# Designing a minibinder against a Cyclophyllidea FABP domain

The target is a FABP domain-containing protein from Cyclophyllidea.

Target sequence: MEKFLGIWKVESNEDFHKFLNHFGVPSPLARLVASFGSTTEFSRIDENTYEIAISSVKGKTQAAFKLGEEFNEKCSGDTLLKSKITIDNGVMKHFQYGGNDDITTTRTINGELMTVIYNVGDLTCSRIYKRCTK

Starting minibinder sequence: SLRDQMMAAFDELYDKANAKFGPSELSREEWRELANEILDAGDAVSQVYQAIERFRREPELRELFLKVLRIMEGQ

Computed backbone of the complex, before any changes:
């Protein structure tokens, strides 16, 4: 978890507009929306509890979690999903389920870059985040 | 023209979004191309309504889409 702590800003995208298409955003608008920046922050609340905070054009969301334990997460819009975050061999997997489609997000770090891969159904897309200092 | 006013709103949206969320991956030219695609779409009004909802928590950006909608509907 220690390597993931901090603030991360989107630097680039690959096919992320297709993720928005999957959730009903029509294509010229989806490409426009996908072009905006987003910030993901991981922080430590206590010894075993962390927080994920996401800021985007959809507003801000935050949720507290413990690794390997289910938690409630508010996602795009106001939909509340069941989520779980695990880390194995430096690879973070973020599962979101209870909606129509399960979403798996994989996060890996290489230096100051975090590669984020989104999987839903047969769709795969990615974003590259860069570590940010405030 | 009315088209020019709508494109100016999209330009302002680009500037405000870049200031708030950091630089867009799109150039201004690519952004304008997308704005023209939205305005030329057969479902242009529907797309603008969806943008208004998508940006409901970003009042400054949402207002720019409302300006576009008012022009499209003759208000």
């Amino acid at each position: 978890m220690e390597k993931f702590l901090g603030i991360w800003k989107v630097e680039s995208n690959e096919d992320f507009h297709k993720f928005l298409n999957h959730f009903g955003v029509p294509s010229p608008l989806a490409r426009l929306v996908a072009s905006f920046g987003s910030t993901t922050e991981f922080s430590r609340i206590d010894e075993n509890t962390y927080e994920i905070a996401i800021s985007s054009v959809k507003g801000k969301t935050q949720a507290a979690f413990k690794l390997g334990e289910e938690f409630n997460e508010k996602c795009s819009g106001d939909t509340l999903l069941k989520s779980k975050i695990t880390i194995d061999n430096g690879v973070m997997k973020h599962f979101q389920y209870g909606g129509n489609d399960d979403i798996t997000t994989t996060r890996t770090i290489n230096g100051e870059l975090m590669t984020v891969i989104y999987n839903v159904g047969d769709l795969t897309c990615s974003r590259i985040y860069k570590r940010c200092t405030k | 023209s009315l088209r020019d006013q709508m494109m100016a709103a999209f330009d302002e949206l680009y500037d405000k979004a870049n200031a708030k969320f950091g630089p867009s991956e799109l150039s201004r030219e690519e952004w304008r191309e997308l704005a023209n695609e939205i305005l030329d779409a057969g479902d242009a009004v529907s797309q603008v309504y969806q943008a208004i909802e998508r940006f409901r928590r970003e009042p400054e950006l949402r207002e720019l889409f409302l300006k576009v909608l008012r022009i499209m509907e003759g208000q």

All structures and effects described here are model predictions, and none has been checked by experiment.

## Helix 1 and the target's F36 and V57

Round 1 makes two mutations in the binder: F to Y at position 21, in helix 1, and E to Y at position 58, in a loop. F21 rests against the target's G37, S56 and V57, and E58 also touches V57. The variant scores far below the starting design, our reference for now. It has no reliable binding pose, and neither mutation can be blamed individually.

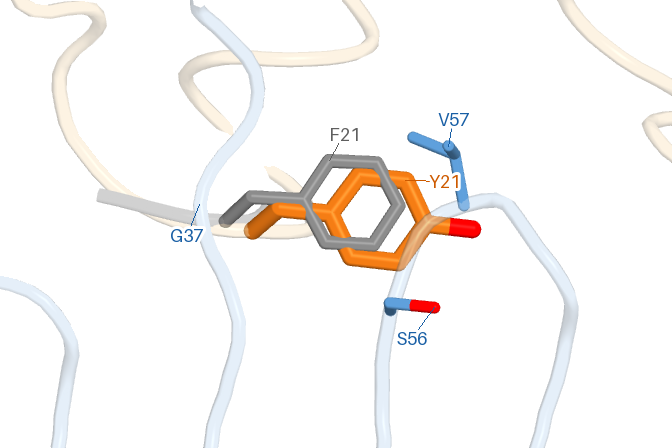
F to Y at position 21 near the target's G37, S56 and V57, with the old side chain gray, the new one orange and target residues blue. Dashes in these pictures mark polar contacts in a single prediction; the description keeps to bonds found in a majority of the models.

Round 2 changes the same phenylalanine alone, F to W at position 21. Predicted affinity is about the same, and the reference stays. Tryptophan keeps the old contacts and reaches the target's F36, while the binder's R57 leaves the target's G59. There seems to be room for a larger ring, but little reward.

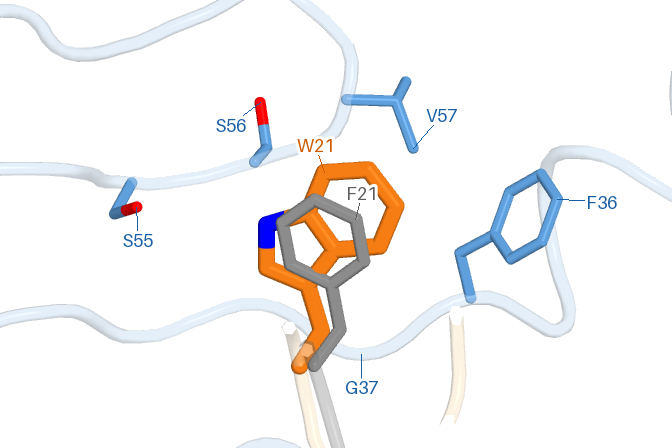
F to W at position 21, with the target's F36, G37, S56 and V57.

Round 3 tries A to V at position 17, where the helix 1 alanine touches the target's F36. The predicted effect is neutral, so alanine remains. Valine meets the same ring and finds no new partner for its extra carbons.

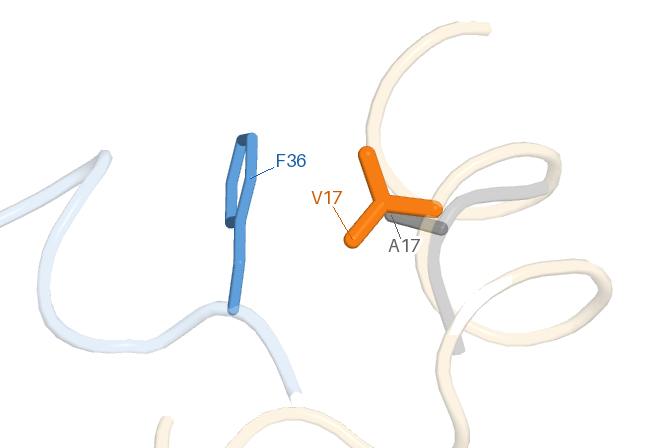
A to V at position 17, beside the target's F36.

## Helix 2 and the loop before it

Round 4 introduces I to E at position 38, replacing a helix 2 residue that lies against the target's P28. Predicted affinity decreases sharply, and the mutation is dropped. No dependable pose emerges. A likely reason is that a charged carboxylate must shed water to sit against proline, which offers nothing in return.

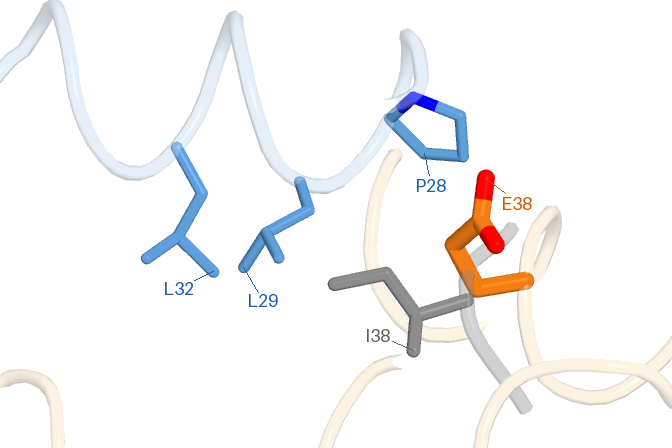
I to E at position 38, overlaid on the earlier pose, with the target's P28, L29 and L32.

Round 5 makes S to N at position 24, a loop residue that hydrogen-bonds to both the side chain and the backbone of the target's S35. The variant is predicted to bind more tightly and becomes the reference. Asparagine preserves these bonds and also packs against S35, so its larger polar side chain probably fits the site more snugly.

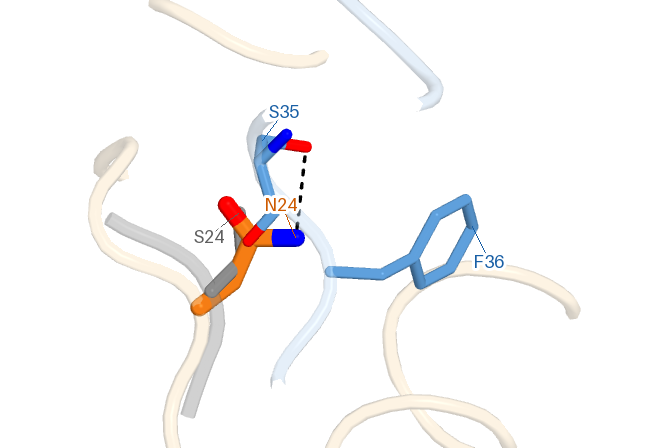
S to N at position 24, with the target's S35 and F36.

Round 6 tests E to I at position 37. This helix 2 glutamate touches the target's P28 and forms a salt bridge with its R31. The mutation is predicted to destabilize the complex severely and is not kept. The binder's placement becomes uncertain, plausibly because isoleucine cannot pair with arginine's charge. Neighboring positions 37 and 38 thus appear to need opposite chemistry.

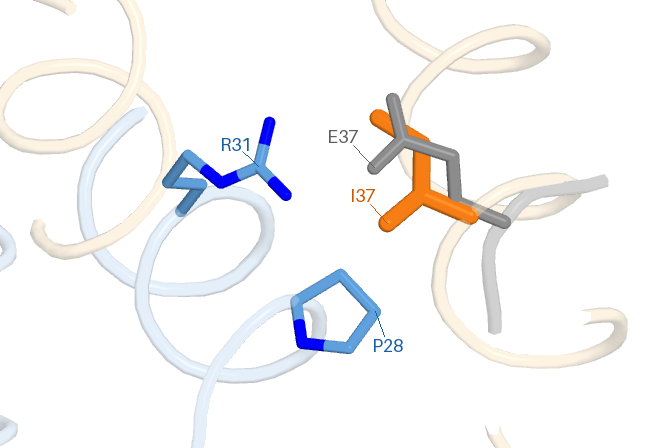
E to I at position 37, overlaid on the earlier pose, with the target's P28 and R31.

## Around the target's P28 and L29

Round 7 brings Q to Y at position 47, in helix 3. In the current reference, glutamine contacts the target's P26, P28 and L29 and hydrogen-bonds to the backbone of S27 and L29. The variant scores level with the reference, which is retained. Tyrosine keeps the proline contacts and the bond to S27 but loses L29, as does the binder's A51. Ring packing against the prolines may offset those losses.

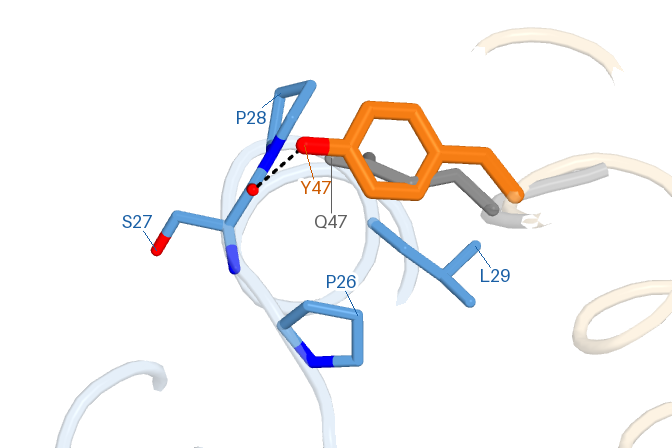
Q to Y at position 47, with the target's P26, S27, P28 and L29.

Round 8 replaces that same backbone-bonding glutamine differently, with Q to R at position 47. The predicted effect is strongly negative, and glutamine stays. The model cannot settle on a pose. Since bulky tyrosine is tolerated, charge is a likelier cause than size, perhaps because the target's R31 lies nearby.

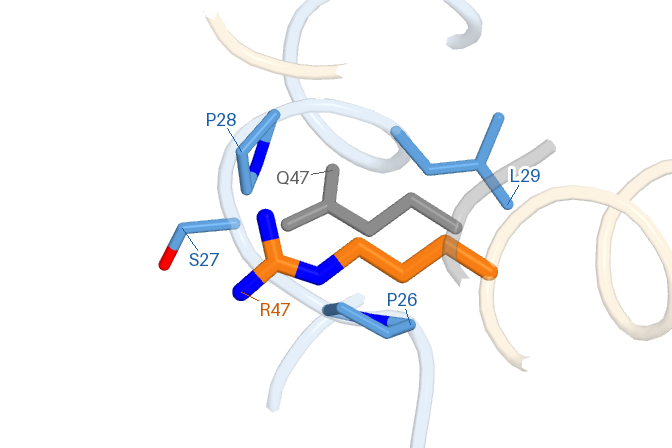
Q to R at position 47, with the target's P26, S27, P28 and L29.

Round 9 makes I to L at position 38, where isoleucine now touches the target's P28 and L32. Predicted affinity hardly moves, and the reference is unchanged. Leucine holds P28 and trades L32 for L29. Together with the glutamate result, this suggests that nonpolar character matters more here than exact branching.

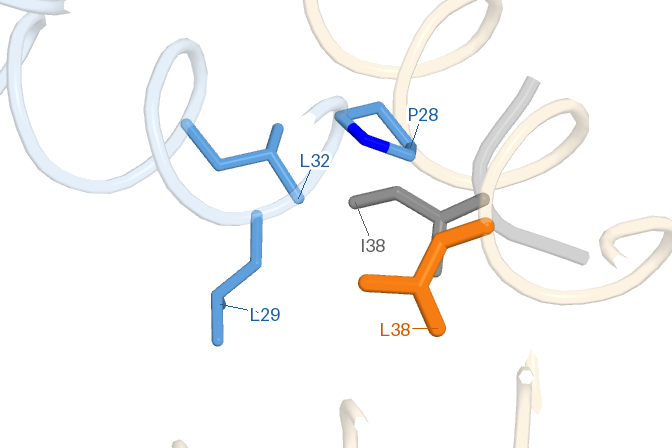
I to L at position 38, with the target's P28, L29 and L32.

## The target's helical face and the V57 loop

Round 10 tries F to Y at position 55, a helix 3 residue nestled against the target's V33, F36 and V57. The variant is predicted to bind much more weakly and is set aside. Tyrosine touches the same residues, although the binder's L34 and R57 lose the target's P28 and G59, respectively. These shifts hardly explain so large a drop; the cost may come from burying a hydroxyl among nonpolar side chains.

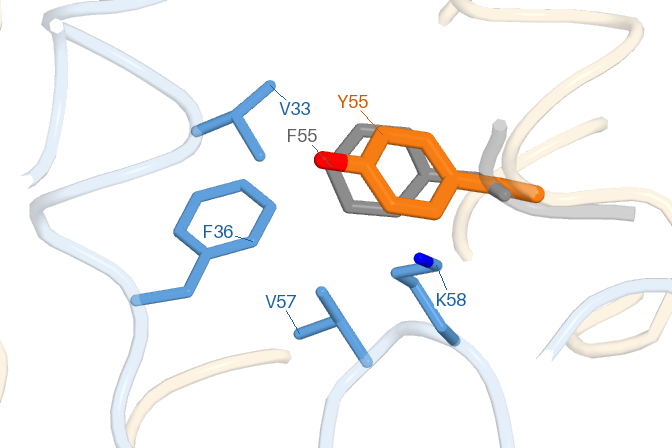
F to Y at position 55, with the target's V33, F36, V57 and K58.

Round 11 makes F to L at position 21, removing the ring that meets the target's G37, S56 and V57. The predicted effect is negligible, so phenylalanine stays. Leucine covers the same residues and adds the target's F36. An aromatic ring appears unnecessary here.

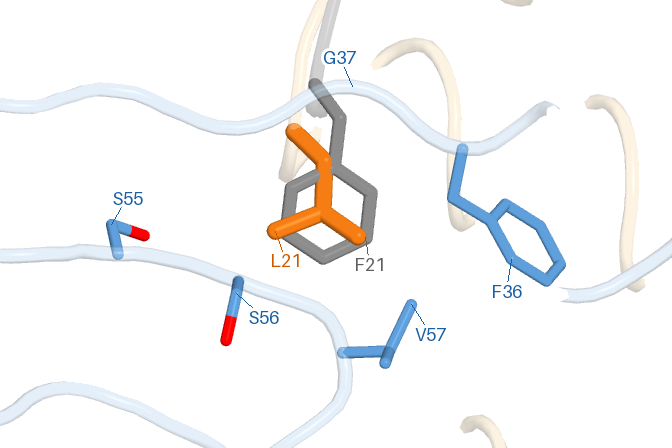
F to L at position 21, with the target's F36, G37, S56 and V57.

Round 12 combines I to W at position 38 with E to Q at position 58. The isoleucine contacts the target's P28 and L32, and the glutamate its V57. This pair scores far below the reference and is discarded. No trustworthy pose is found. Tryptophan may crowd the site, or the glutamate's charge may matter: rounds 1 and 12 both remove it, but neither does so in isolation.

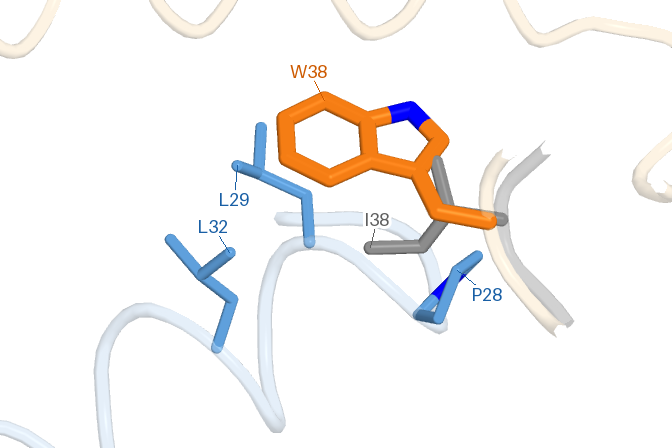
I to W at position 38, with the target's P28, L29 and L32.

Round 13 tests R to Q at position 57, a binder loop residue lying against the target's K58 and G59. Predicted affinity is essentially unchanged, and arginine is retained. Glutamine makes the same contacts, which suggests that they do not depend on a positive charge.

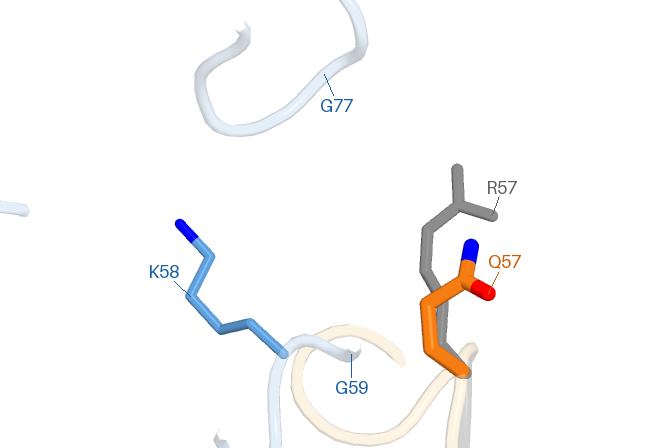
R to Q at position 57, with the target's K58, G59 and G77.

Round 14 introduces W to F at position 31, where the helix 2 tryptophan sits on the target's L32 and F36. Predicted affinity increases, and this variant takes over as the reference. Phenylalanine keeps both partners. Nearby, the binder's E25 gains a backbone-to-backbone hydrogen bond with the target's S35, while N24 loses its bond to that backbone. The smaller ring may seat more easily, though the contacts give no clear explanation.

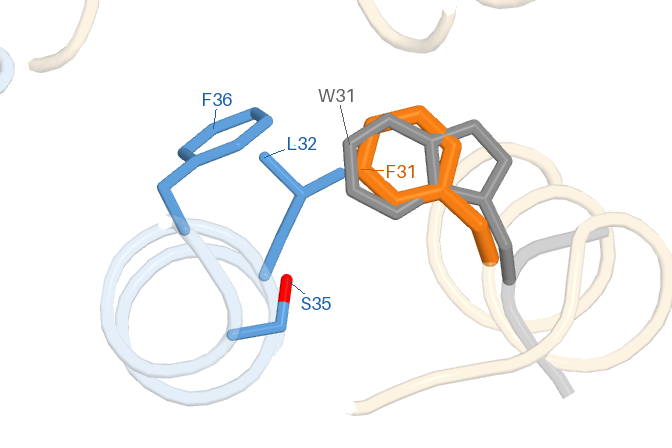
W to F at position 31, with the target's L32, S35 and F36.

Round 15 pairs F to H at position 21 with R to E at position 54. F21 contacts the target's G37, S56 and V57. R54, in helix 3, touches the target's V25 and K58, bringing like charges close together. The pair is predicted to stabilize the complex, and both mutations enter the reference. Histidine keeps the packing and adds a hydrogen bond to the S56 backbone. Glutamate still touches V25 and replaces the repulsion with a salt bridge to K58. Either could account for the gain, since neither is tested alone.

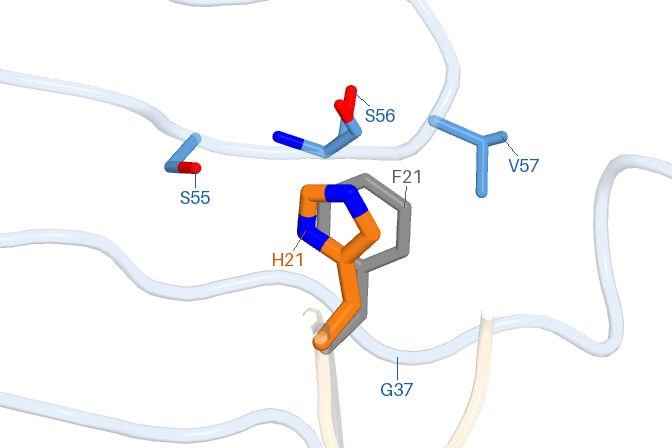
F to H at position 21, with the target's G37, S55, S56 and V57.

Round 16 makes L to S at position 13, a helix 1 residue in contact with the target's F36. The predicted effect is large and negative, so leucine is kept. Serine has no lasting contact with the target, and the binder's F10 slips off the target's L32. A small polar side chain probably leaves a gap in the nonpolar cover around F36.

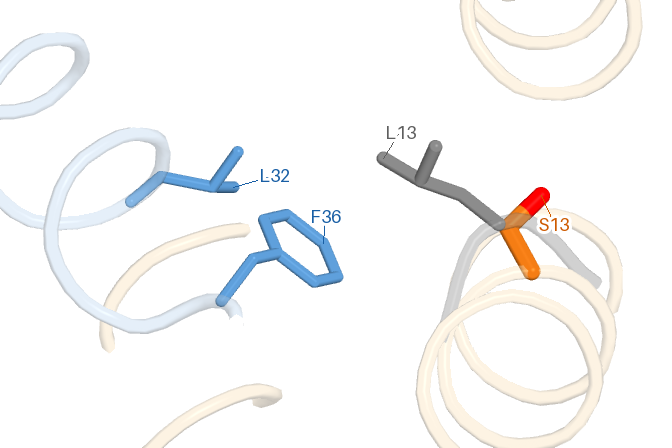
L to S at position 13, with the target's L32 and F36.

## What this target wants

The best design comes from round 15 and carries F to H at position 21, S to N at position 24, W to F at position 31 and R to E at position 54. It scores far above the starting design, and its interface is predicted with confidence.

Final minibinder sequence: SLRDQMMAAFDELYDKANAKHGPNELSREEFRELANEILDAGDAVSQVYQAIEEFRREPELRELFLKVLRIMEGQ

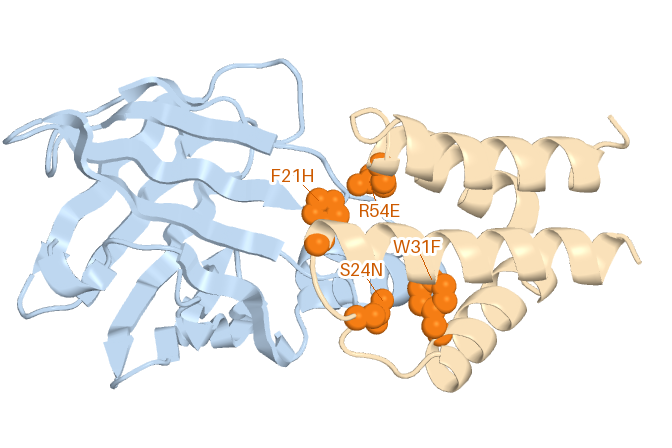
The final complex, with the target pale blue, the binder pale orange and the side chains that differ from the start as orange spheres.

The predictions favor nonpolar cover for the target's P28, L29, L32, V33, F36 and V57. On the binder, that means leucine at 13, alanine or valine at 17, phenylalanine at 31 and 55, and isoleucine or leucine at 38.

Around this patch, they favor well-matched polar groups: asparagine at 24 for the target's S35, glutamate at 37 for its R31, and uncharged glutamine or tyrosine at 47 for its backbone near P28. Histidine at 21 and glutamate at 54, facing the target's S56 and K58, are supported as a pair. Position 21 also accepts leucine or tryptophan, and position 57 accepts glutamine.

They disfavor serine at 13, isoleucine at 37, glutamate at 38, arginine at 47 and tyrosine at 55. Tyrosine at 21, tryptophan at 38 and replacement of the binder's E58 also call for caution, although each is seen only alongside another mutation.